Student: The target is a YCII-related domain-containing protein from the Terrabacteria group, possibly just one domain of it: MQFQRLSVVRLMTPDPRPPDGPDDDRIQAEHLAYLASLRDRGLIALNGPVRGGDTPGLRGLTVYTVDADEARALATADPAVRAGWFEVTVDTWWVPSVPVTLGDRADIDVG

The starting binder is a nanobody, numbered sequentially along its chain: QVQLVESGGGLVQPGGSLRLSCAASGFTLSSYIMSWVRQAPGEGFEWVSSIYRDGFTVDGDSAKGRFTTSRDDAKNTLYLQMSNLQPEDTGVYYCATRKPYYNSNGYESWGQGTQVTVSS

Predicted starting complex, target first:
């Protein structure tokens, strides 16, 4: 069986949670632009926010197309991580080399 | 034929500088993600840095603040400018191509490596 190794990065809220600040709107915009730039470079296979669940503090998942050391470097360069909004964890994910199809679930508009 | 040839290594004192080159033939460097990787004596490979198709670079922890990766598209050559070298930087330095996730059927090439030795 053949596998590809991808890097799974979790964005985790620190404990204690950092306070709201006057730069929050700018940091959010820079964070989203940074992720978009990584997608444009082919460095992100899949990403999105995490809402609810069993892992306290988990705010996002990003699947990188590079090995763990490089994925960690890319993730820690994220303006939101540099601003202290998130800490990162990196795991290597072995994915079978077969076609991948995301589900055909209805879209959800969160506003 | 795809070829990658590293050069510019040598013996240097601690605190010194070197510029490594990686000359590519048989393909266009700027069409690929390129990486510098090194191997110290008796150790595994360590990722040093990458340069992406648009020129964006990312550095590993060991390289931050000391090494600069660049590319000269006219010469089809990749560079690693190293400064403030320390004995821990001793090893064989390689350049390598990498394929994007969606085209994983592609070719991955390594050069033969160039030796960097940092010693008093």
């Amino acid at each position: 069986m053949q596998f590809q190794r991808l890097s799974v990065v979790r964005l985790m809220t620190p404990d204690p949670r950092p306070p709201d600040g006057p730069d929050d709107d700018r940091i959010q915009a820079e964070h989203l632009a940074y992720l978009a730039s990584l997608r444009d470079r082919g460095l992100i296979a899949l990403n999105g926010p995490v809402r609810g669940g069993d892992t306290p503090g988990l705010r996002g998942l990003t699947v990188y197309t590079v090995d763990a050391d490089e994925a960690r470097a890319l993730a820690t360069a994220d303006p939101a991580v540099r601003a202290g909004w998130f800490e990162v964890t990196v795991d290597t994910w072995w994915v079978p080399s077969v076609p991948v199809t995301l589900g055909d679930r209805a879209d959800i508009d969160v506003g | 034929q795809v070829q990658l040839v590293e050069s510019g290594g040598g013996l240097v004192q601690p605190g010194g500088s070197l510029r490594l080159s990686c000359a590519a033939s048989g393909f266009t460097l700027s069409s690929y993600i390129m990486s510098w990787v090194r191997q110290a004596p008796g150790e595994g490979f360590e990722w040093v840095s990458s340069i992406y198709r648009d020129g964006f670079t990312v550095d590993g922890d060991s390289a931050k603040g000391r090494f600069t990766t660049s590319r000269d598209d006219a010469k089809n050559t990749l560079y690693l400018q190293m400064s403030n070298l320390q004995p821990e930087d001793t090893g064989v330095y390689y350049c390598a191509t990498r394929k994007p996730y969606y085209n994983s059927n592609g070719y991955e090439s390594w050069g033969q490596g160039t030796q960097v030795t940092v010693s008093s």

Where do they meet?

Tutor: Mostly on helices and loops of the target. The binder's S50 and Y52 in CDR2 hydrogen-bond to target E70, and R98 in CDR3 forms a salt bridge with it. Binder D54 pairs with target R41, while framework W47 rests on target D69, E70 and A73. Every structure and outcome here is computed, not measured in an assay.

Student: The first candidate is Y52V+Y102N. Besides bonding to E70, binder Y52 lies against target L43; Y102 in CDR3 has no steady contact. Does this raise, lower or preserve binding?

Tutor: It lowers predicted binding, and no reliable pose emerges. Valine has no hydroxyl to offer E70, a plausible cause, though Y102N may contribute.

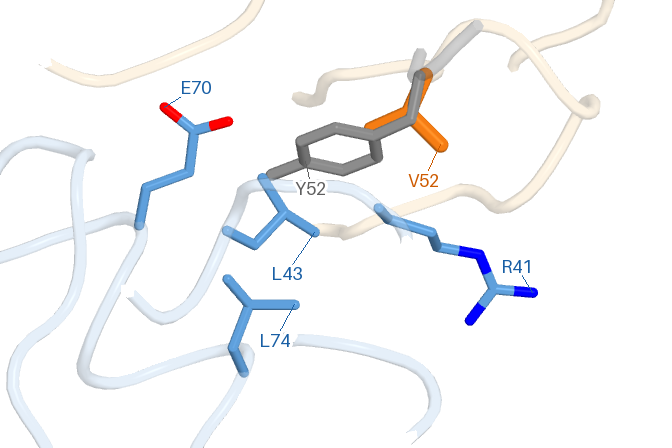
Y52V near target R41, L43, E70 and L74, with the old side chain gray, the new one orange and target residues blue. Here and below, any dashes link polar atoms that lie close in one sampled model; a bond that most other predictions lack is treated as absent in the text.

Student: The starting design remains the current lead. In its CDR3, R98 pairs with target E70 and Y101 touches target T65. Would R98K+Y101L be a step backward?

Tutor: No, the prediction is more like standing still, so the lead stays. K98 keeps the salt bridge, while L101 has no steady contact. Lysine apparently supplies the needed charge, and the T65 contact looks dispensable.

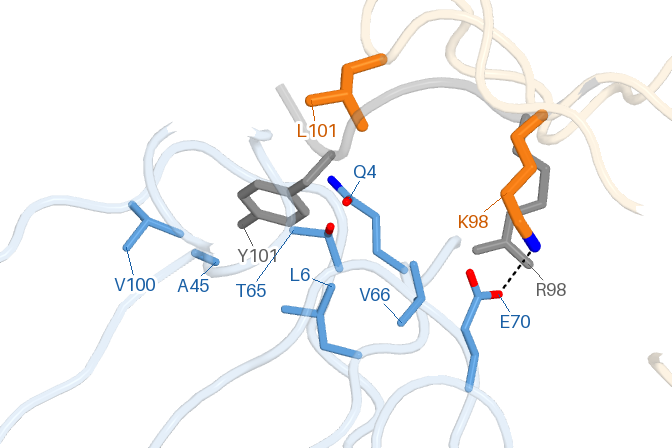
R98K+Y101L with target residues including T65, V66 and E70.

Student: Y52M+D59M replaces the tyrosine touching target L43 and E70, plus a CDR2 aspartate that grazes target A73. Is it harmful or helpful?

Tutor: Very harmful, by prediction, leaving no dependable pose. Methionine is hydrophobic but cannot replace the hydroxyl's bond to E70. That may be the trouble, although D59M could share the blame.

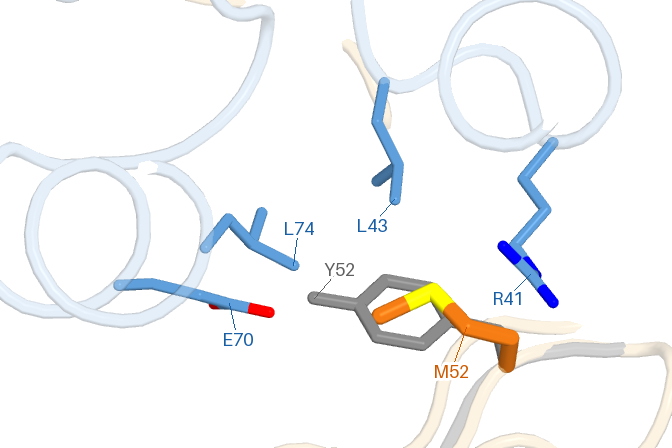
Y52M laid onto the earlier design's pose, near target R41, L43, E70 and L74.

Student: If R98V, which replaces the arginine paired with target E70, were the only difference from the current lead, would binding remain the same?

Tutor: No, predicted binding would decrease sharply, and the binder's placement becomes uncertain. Short, neutral valine cannot form the salt bridge that lysine preserves, which suggests the charge matters.

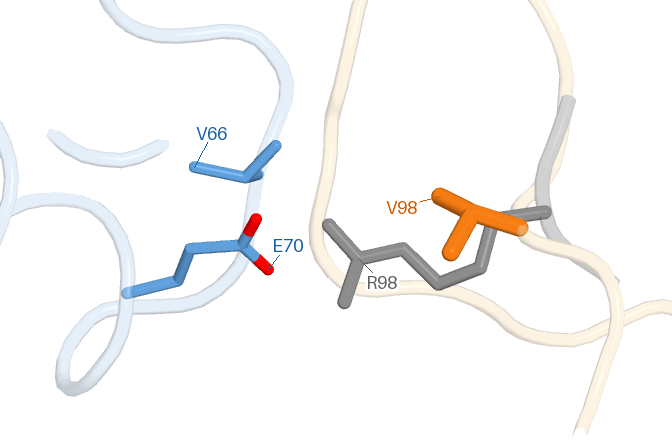
R98V laid onto the earlier design's pose, near target V66 and E70.

Student: V58 in the binder's CDR2 sits against target E70, A73 and L74. What happens with V58H?

Tutor: Predicted binding deteriorates badly, with no convincing pose. Histidine is larger and more polar than valine, and probably fits poorly against this closely packed, partly hydrophobic helix surface.

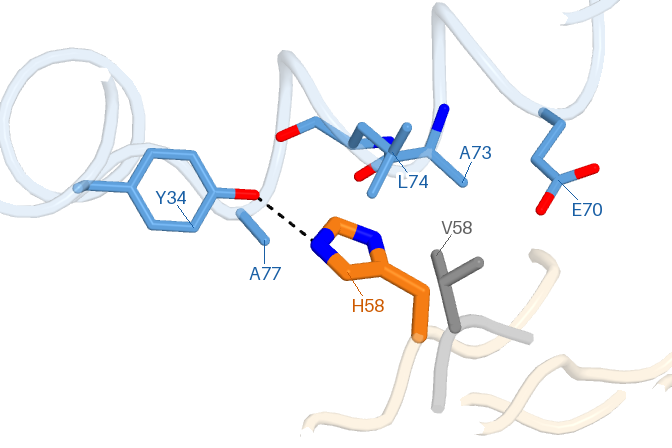
V58H with target Y34, E70, A73, L74 and A77.

Student: R98G removes the side chain that pairs with target E70. Does it raise, lower or preserve binding?

Tutor: It lowers predicted binding greatly, and the pose is unresolved. Glycine and valine differ in shape and flexibility but both lack charge, so the missing salt bridge is the simplest explanation.

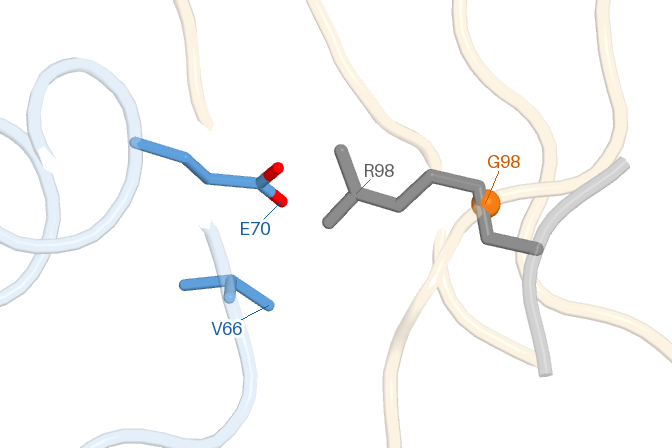
R98G laid onto the earlier design's pose, near target V66 and E70.

Student: S50G+Y52D changes both CDR2 residues that hydrogen-bond to target E70, including the one touching L43. Would that be a step backward?

Tutor: Yes, predicted binding worsens greatly, without a trustworthy pose. Glycine drops a hydroxyl, and aspartate brings negative charge toward a glutamate that could repel it. Either might be responsible.

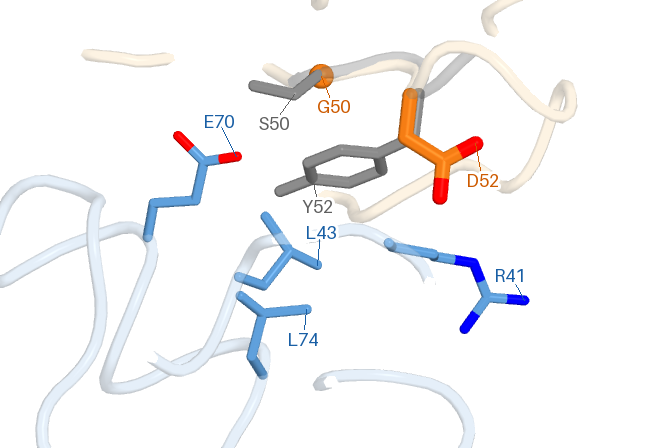
S50G+Y52D laid onto the earlier design's pose, near target R41, L43, E70 and L74.

Student: Binder F56 in CDR2 leans on target R41, and S104 in CDR3 brushes target Q4. Is F56D+S104N harmful or helpful?

Tutor: Very harmful, according to the prediction, and no pose is reliable. Aspartate might seem a natural partner for arginine, but it gives up the broad ring that R41 can lie against. That is a possible reason, with S104N's share unknown.

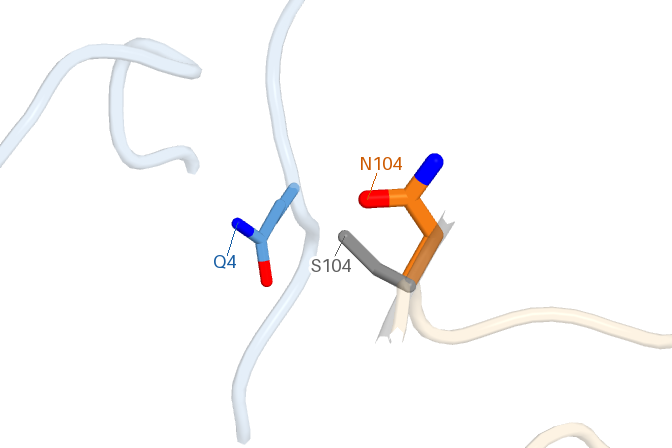
S104N near target Q4.

Student: F56Y+Y102S changes the same ring on target R41, along with a tyrosine lacking steady contacts. With only those differences, would binding remain the same?

Tutor: No, it is predicted to increase, and this becomes the current lead. Y56 still rests on R41, and S102 has no steady partner. Keeping a ring seems to suit R41, but these contacts don't explain the gain or show which edit brings it.

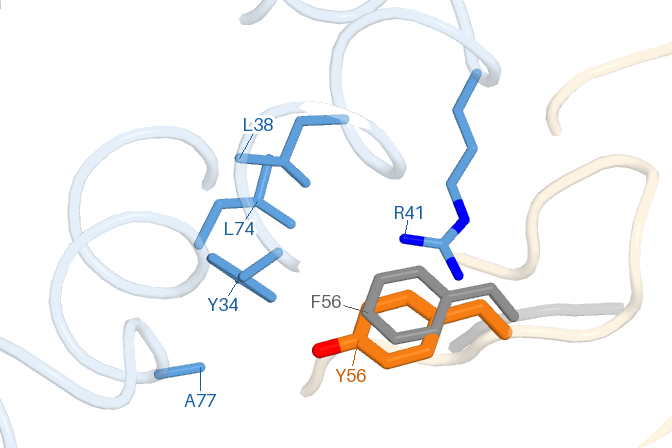
F56Y with target Y34, L38, R41, L74 and A77.

Student: In this lead, I33 in CDR1 makes no steady contact, and Y101 only grazes target G42. What happens when the binder carries I33Y+Y101G?

Tutor: Predicted binding improves, and both edits join the lead. Y33 hydrogen-bonds to the backbone of target R41 and packs against L43, while G101 has no steady contact. Tyrosine's longer reach and hydroxyl probably help, though removing the ring at 101 could matter too.

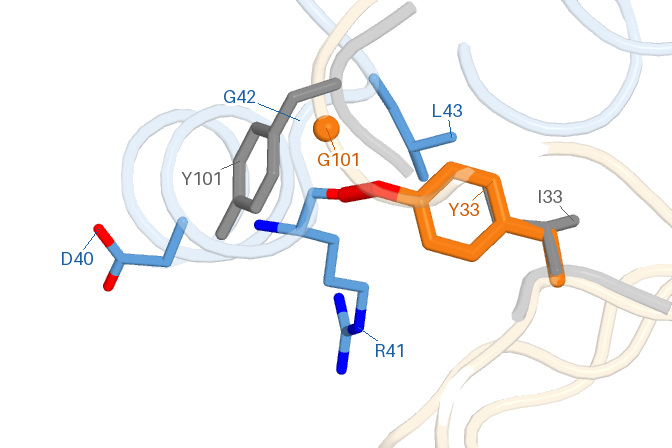
I33Y+Y101G with target D40, R41, G42 and L43.

Student: Now binder R98 only skims target T65 and V66, and S104 has no steady contact. Does R98S+S104G raise, lower or preserve binding?

Tutor: It lowers predicted binding steeply, with no credible pose. That echoes the other neutral replacements at 98, but this lead shows no salt bridge there, so its contacts don't explain the loss. Longer-range attraction, or the CDR3 shape with G104, might be involved.

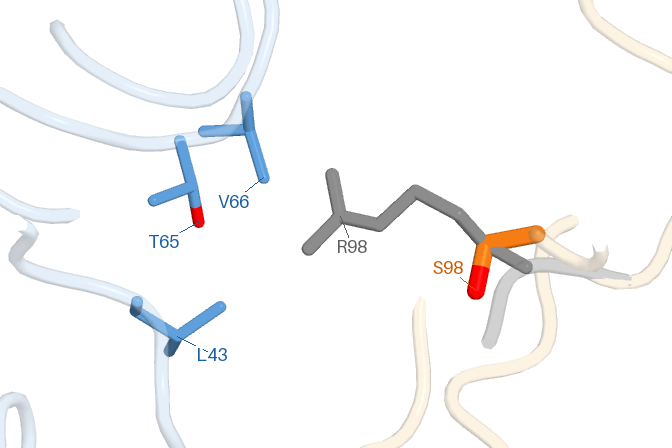
R98S laid onto the earlier design's pose, near target L43, T65 and V66.

Student: Binder S50 and Y52 still bond to target E70, and Y52 touches both R41 and L43. Would S50Q+Y52D be a step backward?

Tutor: Yes, a large one in the prediction, and the placement is uncertain. Glutamine can donate hydrogen bonds but may be too long here, while aspartate again removes the ring and adds negative charge near E70. Their effects can't be separated.

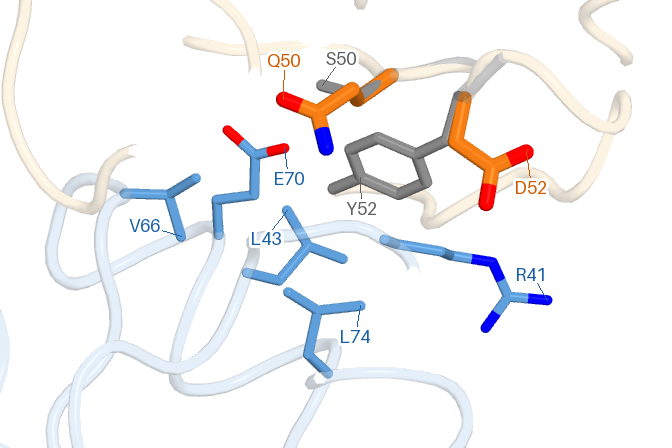
S50Q+Y52D laid onto the earlier design's pose, near target R41, L43, V66, E70 and L74.

Student: R53 in the binder's CDR2 has no steady contact with the target. Is R53Q harmful or helpful?

Tutor: Helpful, apparently: predicted binding rises, and the edit is carried forward. Q53 lightly touches target R41, and binder Y33 gains a hydrogen bond to the backbone of target G42. Removing a positive charge near R41 may ease repulsion and let the binder settle against that loop.

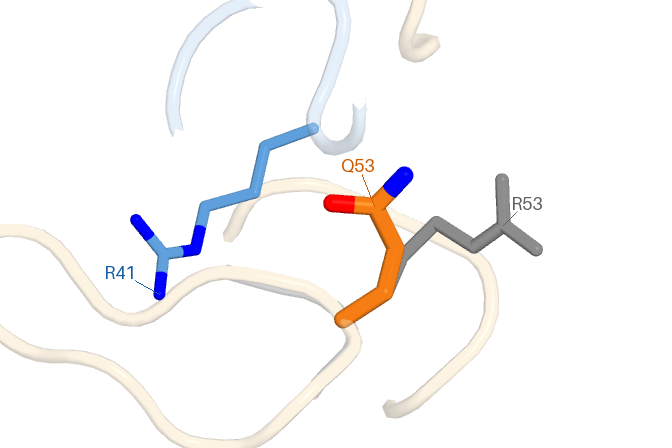
R53Q near target R41.

Student: Binder Y33 now bonds to the backbone of target R41 and G42 and packs against R41 and L43. N105 in CDR3 bonds to the backbone of target R5. With Y33I+N105G, would binding remain the same?

Tutor: No, it is expected to decrease, so the lead stays. I33 makes only faint contact with R41 and L43, and G105 grazes target D67. A new backbone-to-backbone hydrogen bond between binder G101 and target G42 apparently cannot make up for the lost bonds. This fits a useful role for Y33, without isolating it from N105.

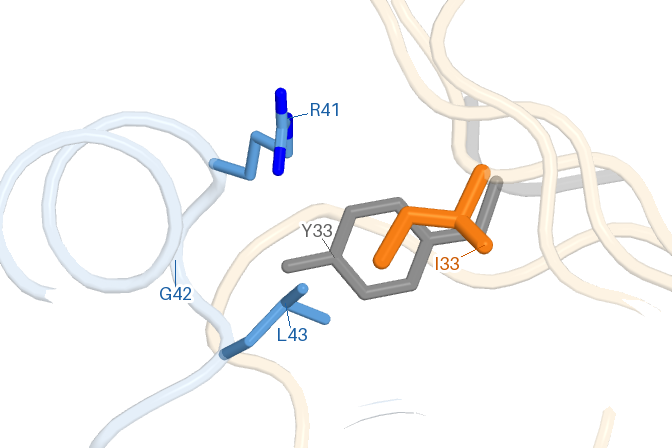
Y33I with target R41, G42 and L43.

Student: In the current lead, R98 again pairs with target E70, and N103 in CDR3 rests on target Q4. What happens with R98S+N103S?

Tutor: Predicted binding deteriorates severely, leaving no reliable pose. N103S may contribute, but every candidate with a neutral residue at 98 fares badly, which points to the lost charge.

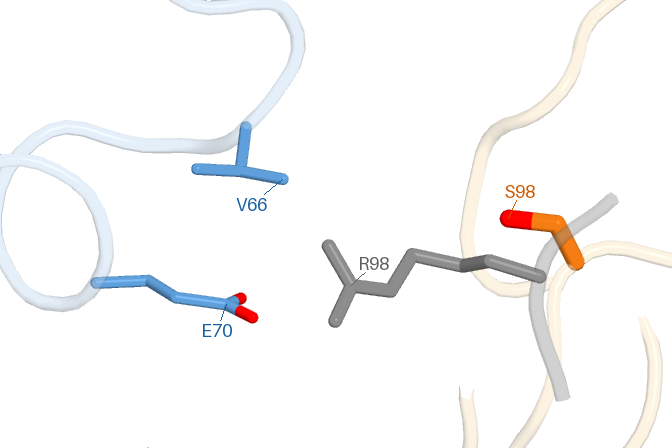
R98S laid onto the earlier design's pose, near target V66 and E70.

Student: Binder V58 lies against target A73 and L74, and N103 against Q4. Does V58A+N103T raise, lower or preserve binding?

Tutor: It roughly preserves predicted binding, and the lead is unchanged. A58 keeps only the L74 contact, while T103 touches Q4 and L6 on a target strand. Position 58 seems to accept a smaller side chain more readily than histidine, though a loss there could be offset at 103.

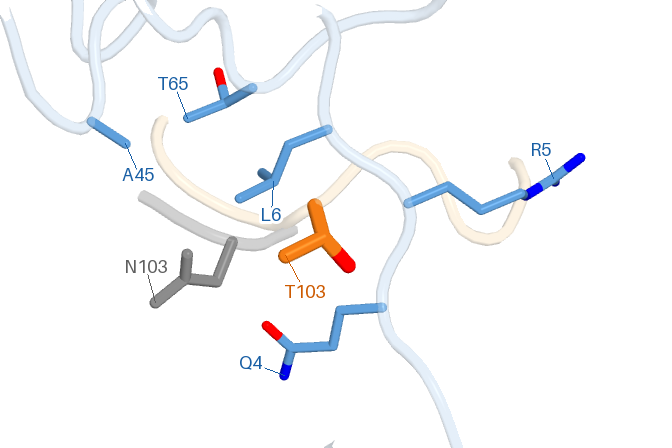
N103T with target Q4, R5, L6, A45 and T65.

Student: Which design is best overall?

Tutor: The one carrying I33Y+R53Q+F56Y+Y101G+Y102S, predicted to bind far better than the start, with a confidently modelled interface: QVQLVESGGGLVQPGGSLRLSCAASGFTLSSYYMSWVRQAPGEGFEWVSSIYQDGYTVDGDSAKGRFTTSRDDAKNTLYLQMSNLQPEDTGVYYCATRKPGSNSNGYESWGQGTQVTVSS

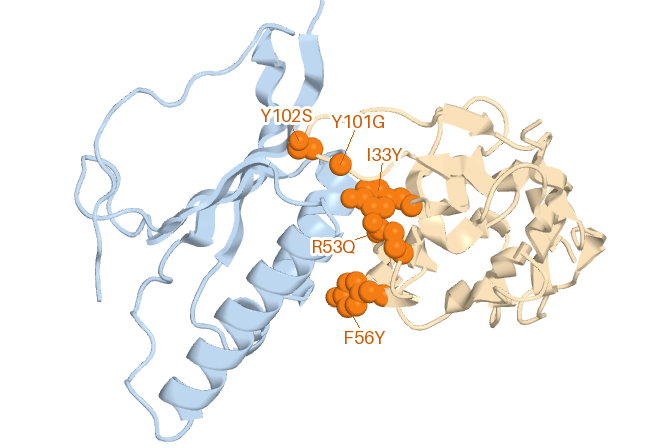
The whole final complex, with the target pale blue, the binder pale orange and side chains that differ from the start as orange spheres.

Student: What does this target want from a binder?

Tutor: Around target E70, the predictions favor hydroxyls at binder positions 50 and 52 and a positive side chain at 98, arginine or apparently lysine. Every candidate replacing Y52 does worse, though always with a second edit.

Around target R41, they favor aromatic rings, the D54 salt bridge and neutral glutamine in place of arginine at 53. Y33 reaches the backbone of target R41 and G42, and in the final model Y56 also hydrogen-bonds to target Y34.

Against target A73 and L74, they favor a small hydrophobic residue at 58. W47 packs nearby, though neither it nor D54 is tested by an edit. In CDR3, N103 and N105 meet target Q4 and R5, while 101 and 102 need no large rings.

The predictions argue against neutral residues at 98, histidine at 58 and, less certainly, aspartate at 52 or 56.